The target is a bacterial thioredoxin-dependent peroxiredoxin: MSSCSLLSDEVNLAEGQAAPNFTLQDQDGTEHTLSSYRGKKVVIYFYPKDDTPGCTKEACGIRDAYDDFVDQDIVVFGISYDGAEAHQSFIKKYNLPFNLLSDSDKSISRLYGTEGTFFPMRKTFLIDESGTIKKIYSKVSVVGHGHEILRDFSISK

The starting binder is a nanobody (VHH): QLQLVESGGGLVQAGGSMRLSCAASGSVIDSAMGWHRQAPGKQRELVAATYKDKTKYDDSVKGRFTISRDNTKNTVYLQMNSLKVEDTAVYYCARLVMGEYYDLWYWGQGTQVTVSS

The site consists mostly of target loops. In the starting complex, the binder's CDR2 lies against target T117, F118 and F119, a largely aromatic patch. Its CDR3 also reaches target F119, along with P48 and T52, the positively charged K57 and R122, and the stretch around V142. Residues are numbered sequentially along each chain, not by an antibody scheme.

All structures and binding effects described here are computed rather than measured. Each variant is built on the running best, initially the starting binder, and compared with it.

## Variant 1: W105->T

With W105->T in CDR3, predicted binding is improved. The tryptophan only grazes target S3, whereas the threonine packs against target L7. The pose shifts, bringing binder A32 and M98 onto target F119 and binder H36 onto target L6. Removing a bulky ring probably lets the nanobody settle against these hydrophobic residues. This variant becomes the running best.

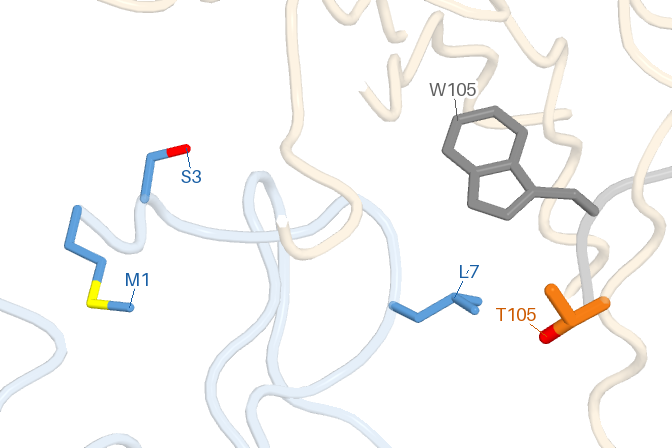
W105->T near target M1, S3 and L7, with the old side chain in gray, the new one in orange and target residues in blue. Each close-up shows one of several predicted models, with close polar atoms joined by dashes; only those that persist from model to model count as bonds in the text.

## Variant 2: A32->L

The CDR1 swap A32->L sends computed binding sharply down. The alanine sits against target F118 and F119, but with leucine the model cannot place the binder reliably. The new contacts are therefore unknown, although a plausible reading is that a space suited to a methyl group cannot take a larger, branched side chain.

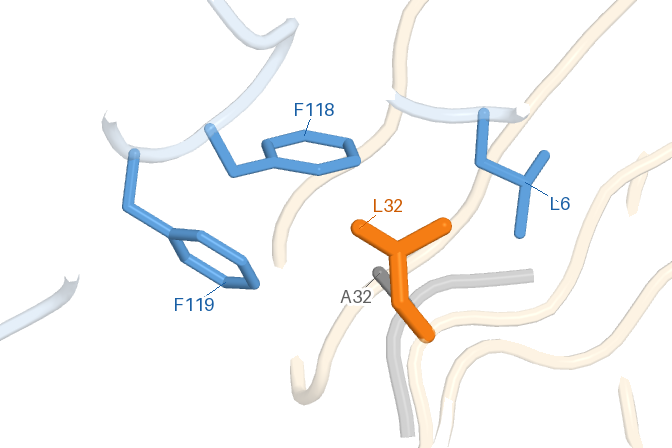
A32->L beside target L6, F118 and F119.

## Variant 3: G99->Q and Y101->W

When G99->Q and Y101->W are made together in CDR3, predicted binding is reduced. Binder position 99 stays in marginal contact with target G54. The tryptophan, like the tyrosine, rests on target V143 and forms a main-chain hydrogen bond with target V142. These contacts do not explain the decline, and neither swap can be singled out.

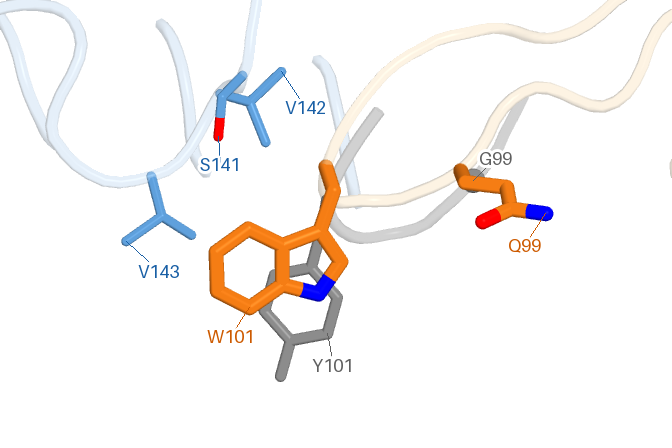
Y101->W and G99->Q, shown with target S141, V142 and V143.

## Variant 4: Y51->V and R95->Q

Pairing Y51->V in CDR2 with R95->Q in CDR3 has a strongly negative predicted effect. Beforehand, binder Y51 lies against target F118 and F119, while binder R95 only brushes target L6. Afterwards, no dependable binding pose emerges. Loss of aromatic packing is a reasonable suspect, since valine lacks the reach and flat face of tyrosine, but the second swap may contribute.

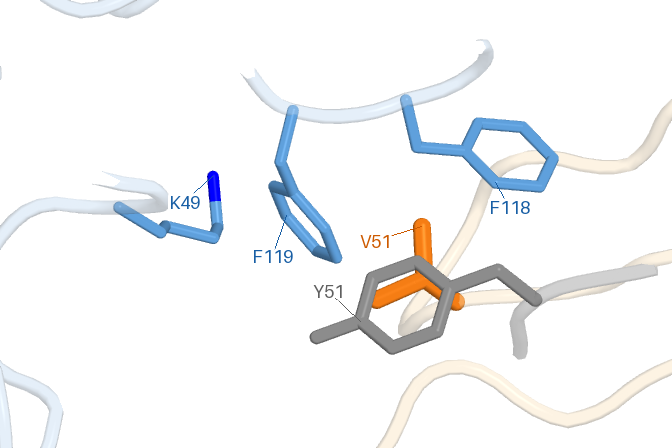
Y51->V with target K49, F118 and F119.

## Variant 5: M33->S and Y101->K

With M33->S in CDR1 and Y101->K in CDR3, computed binding goes up by a large margin. Binder position 33 hardly reaches target L6 with either side chain. At binder position 101, packing moves from target V143 to S141, and the hydrogen bond to target V142 persists, as a bond between backbones can when a side chain changes.

Elsewhere, binder I29 now meets target P53, binder K52 packs against target K49, and the backbone of binder G99 hydrogen-bonds to target K57. Binder E100 loses its salt bridge to that lysine. The new contacts may outweigh this loss, though the gain cannot be assigned to either swap alone. Both are carried forward with W105->T as the running best.

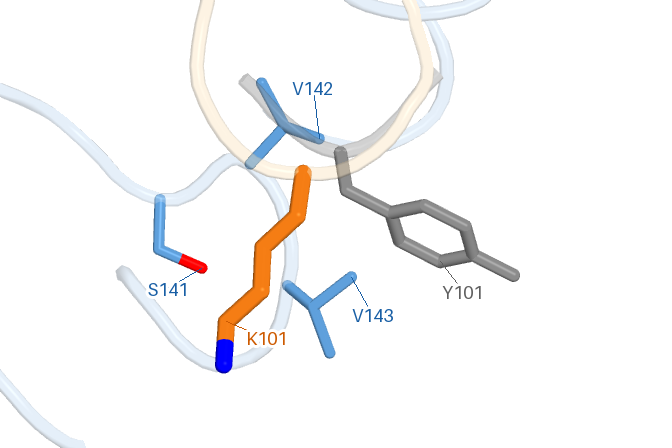
Y101->K alongside target S141, V142 and V143.

## Variant 6: T105->Y

T105->Y in CDR3 makes the nanobody much less likely to bind, by the model. The tyrosine keeps the contact with target L7 and adds target M121, but binder I29, A32 and K52 come away from target P53, F119 and K49, respectively. Tryptophan and tyrosine both fare worse than threonine here, suggesting that a large ring disturbs the seating of the other loops.

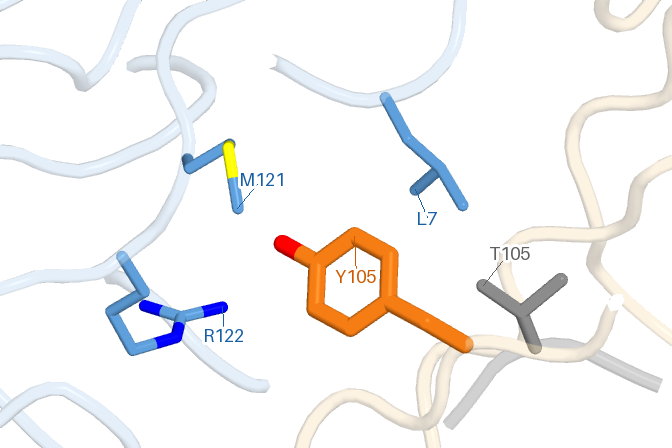
T105->Y near target L7, M121 and R122.

## Variant 7: T50->D

Predicted binding is reduced by T50->D in CDR2. Both residues make only glancing contact with target F118, so the contacts offer no clear cause. One possibility is that a carboxylate, which is costly to strip of water, is poorly accommodated so near the aromatic patch.

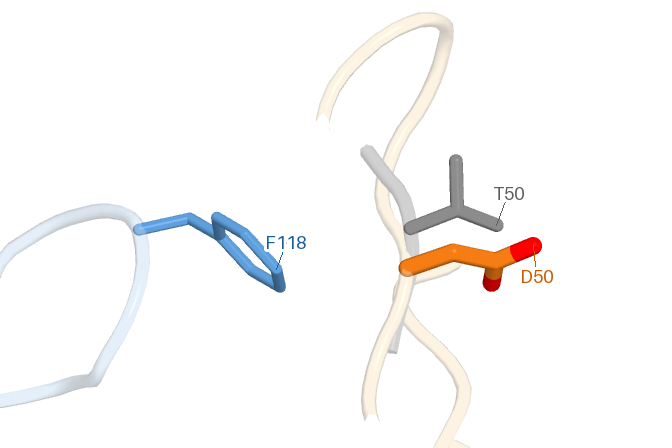
T50->D next to target F118.

## Variant 8: R95->L

For R95->L in CDR3, the predicted effect is negative. The arginine's faint contact with target L6 gives way to a leucine with no consistent target partner. Binder W107 gains packing against target L7, but binder I29, K52 and G99 lose their respective contacts with target P53, K49 and K57. The arginine may therefore act indirectly, by supporting the shape of the binding loops.

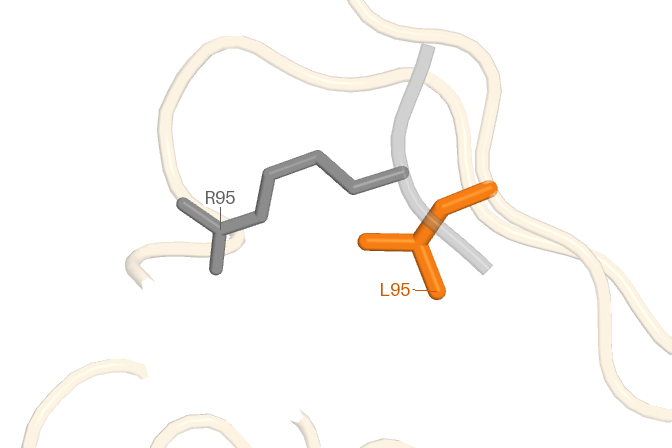
R95->L, with no target residue near enough to be drawn.

## Variant 9: G99->T

Computed binding goes down steeply with G99->T in CDR3. The glycine backbone hydrogen-bonds to target K57, whereas the threonine makes no stable contact. Binder E100 trades its own backbone bond to K57 for a salt bridge, binder I29 and K52 lose their packing, and binder K54 comes close to the like-charged target K49. Glycine may permit a backbone shape that other residues resist, which would also fit the variant containing G99->Q.

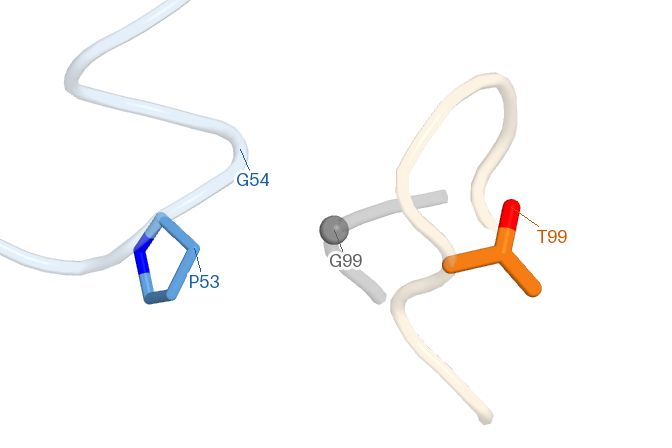
G99->T beside target P53 and G54.

## Variant 10: D30->W

The swap D30->W in CDR1 greatly reduces predicted binding. The aspartate skims target T52 and P53, and the tryptophan makes fuller contact with T52. However, neighboring binder I29 leaves target P53, and the links from binder K52 and G99 to target K49 and K57 disappear. The large ring seems to gain its local contact by displacing more useful ones.

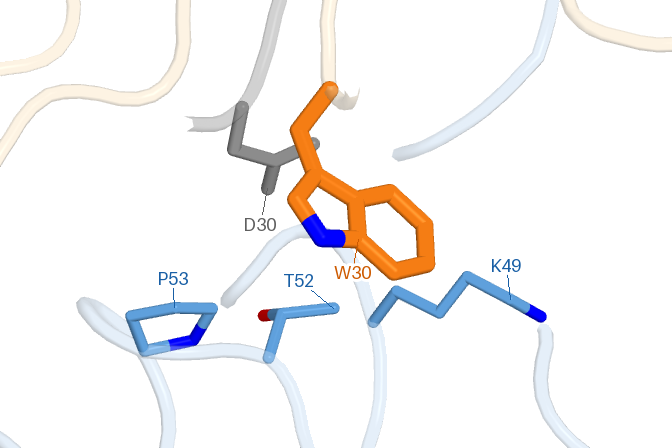
D30->W with target K49, T52 and P53.

## Variant 11: L104->F and T105->Y

Together, the CDR3 swaps L104->F and T105->Y have a large negative predicted effect. Phenylalanine, like leucine, scarcely reaches target K139, and the tyrosine again lies against target L7 and M121. Binder I29, K52 and G99 lose their contacts, while binder K54 approaches target K49, a potentially repulsive pairing. T105->Y alone also causes a large drop, so there is no sign that L104->F compensates, and its own effect is unresolved.

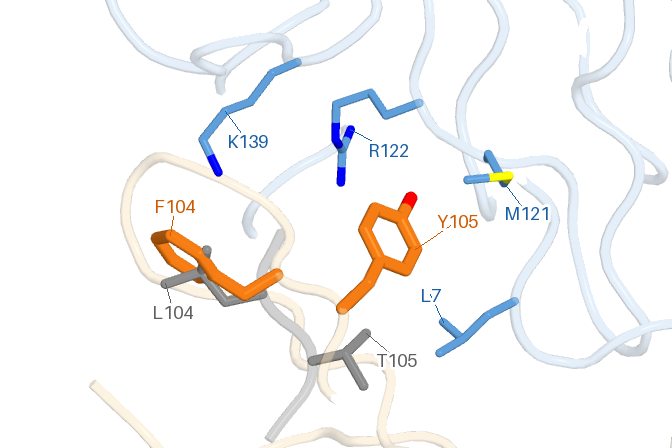
T105->Y and L104->F among target L7, M121, R122 and K139.

## Variant 12: M98->I

With M98->I in CDR3, the nanobody is less likely to bind, by the model. Isoleucine retains the packing against target P48 and F119, and binder D103 gains packing against target R122. Binder I29 nevertheless separates from target P53, and binder G99 loses its hydrogen bond to target K57. A branched side chain may fit less easily here than flexible methionine.

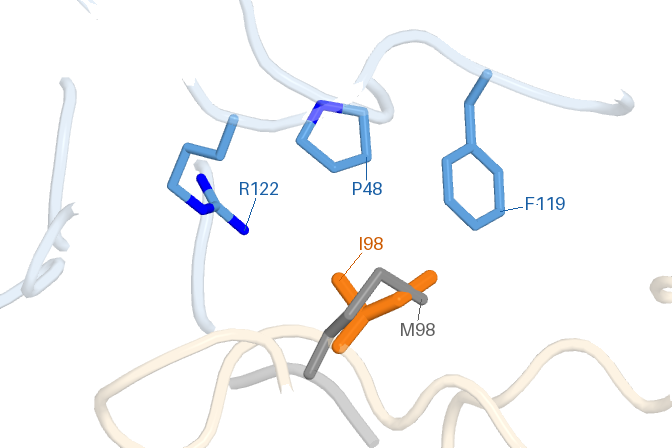
M98->I near target P48, F119 and R122.

## Variant 13: M98->L

At the same position, M98->L lowers computed binding. Leucine also contacts target P48 and F119, yet binder I29, K52 and G99 all lose their partners. Two hydrophobic replacements of similar size thus fall short of methionine, which suggests that its unbranched shape matters as well as its nonpolar character.

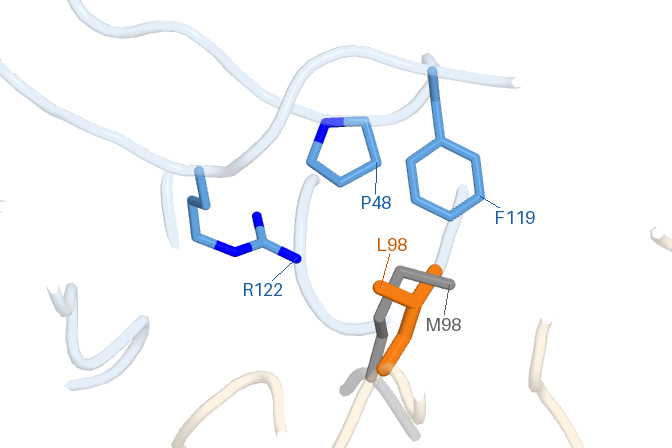
M98->L near target P48, F119 and R122.

## Variant 14: D58->T

After D58->T in CDR2, predicted binding is essentially unchanged. The aspartate only just reaches target S2, and the threonine has no lasting contact. This fits a peripheral position where the negative charge contributes little. The swap is not carried forward.

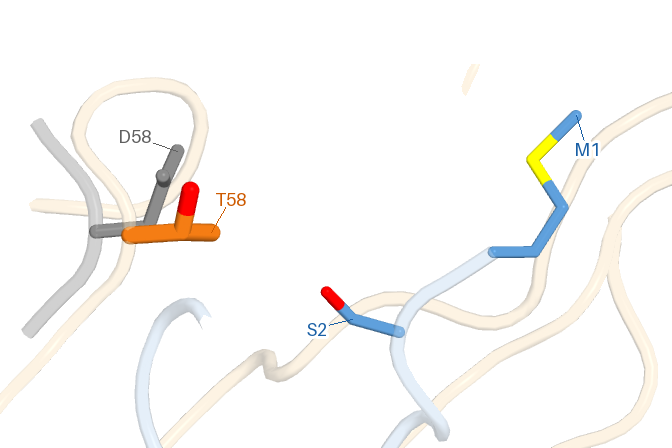
D58->T with target M1 and S2.

## Variant 15: Y102->V

Y102->V in CDR3 leaves predicted binding greatly reduced. The tyrosine lies along target K139, V140 and S141, whereas valine reaches only S141. The contacts of binder I29, K52 and G99 are lost too. The broad ring probably braces CDR3 against this target loop in a way that a short side chain cannot.

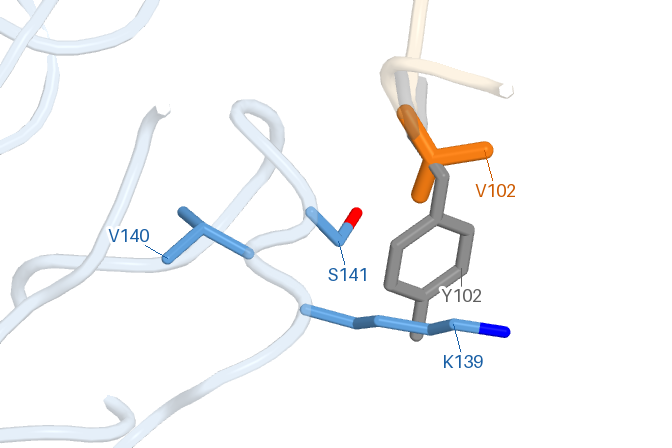
Y102->V alongside target K139, V140 and S141.

## Variant 16: Y102->R

The predicted effect of Y102->R is strongly negative. In place of the tyrosine's packing along target K139 to S141, arginine merely brushes V140 and S141, and binder I29, K52 and G99 again disengage. Length appears to be no substitute for the ring. A positive charge near target K139 might add a penalty, though neutral valine also fares badly.

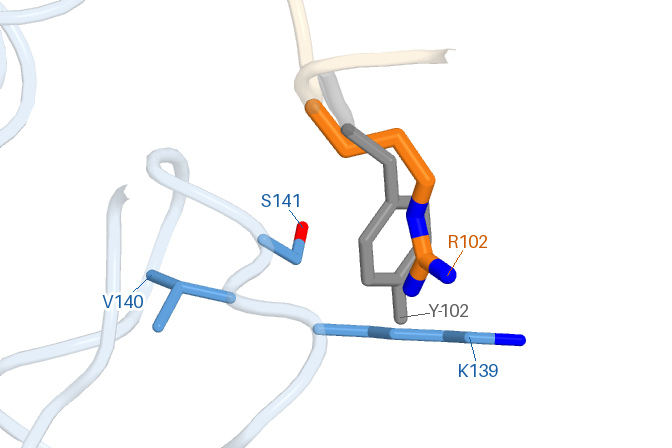
Y102->R alongside target K139, V140 and S141.

## Variant 17: L96->V and Y102->H

Combining L96->V and Y102->H in CDR3 takes computed binding far down. Valine keeps the leucine's contacts with target L7 and F119 but exchanges target M121 for L6. Histidine retains only a slight touch on target V140. Binder E100 regains its salt bridge to target K57, while the contacts of binder I29, K52 and G99 vanish. The result agrees with the other replacements of binder Y102, but the share due to L96->V is unknown.

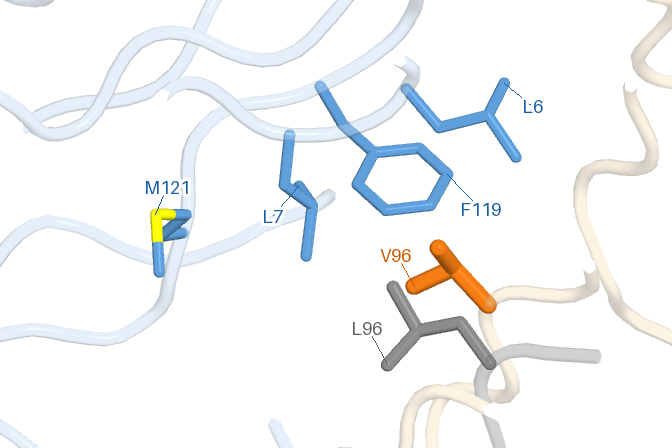
L96->V among target L6, L7, F119 and M121.

## Overall best design

The overall best is variant 5, which carries M33->S, Y101->K and W105->T: QLQLVESGGGLVQAGGSMRLSCAASGSVIDSASGWHRQAPGKQRELVAATYKDKTKYDDSVKGRFTISRDNTKNTVYLQMNSLKVEDTAVYYCARLVMGEKYDLTYWGQGTQVTVSS

Its predicted binding is greatly improved over the start, and its interface is modelled with confidence.

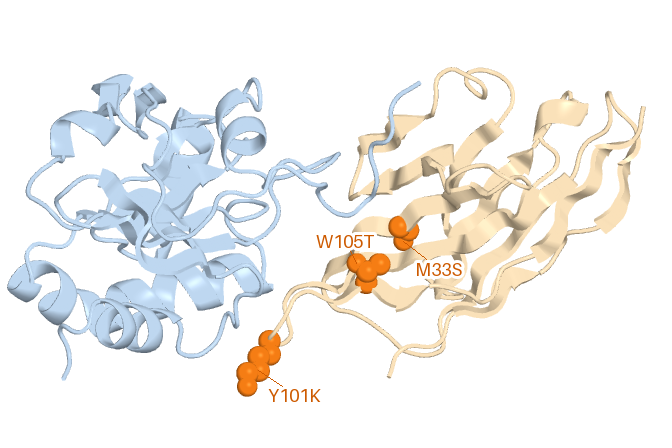
The whole final complex, with the target in pale blue, the binder in pale orange and the side chains that differ from the start as orange spheres.

## What the target wants from a binder

The predictions favor close nonpolar packing around target F118 and F119, supplied by a small residue at binder position 32, flexible methionine at 98 and probably tyrosine at 51 and leucine at 96, although the last two are changed only in pairs. Compact threonine at binder position 105 suits target L7, and tyrosine at 102 covers target K139 to S141.

Polar contacts complete the modelled interface. The backbones of binder G99 and E100 bond to target K57, that of binder K101 bonds to target V142, and binder D103 forms a salt bridge with target R122. Binder S33 and K101 are favored as a pair.

The predictions disfavor added bulk at binder positions 30 and 32, large rings at 105, branching at 98, aspartate at 50, and the tested replacements of R95, G99 and Y102. Above all, they argue against gaining a local contact at the expense of those that binder I29, K52 and G99 make with target P53, K49 and K57, whose loss repeatedly accompanies weaker computed binding.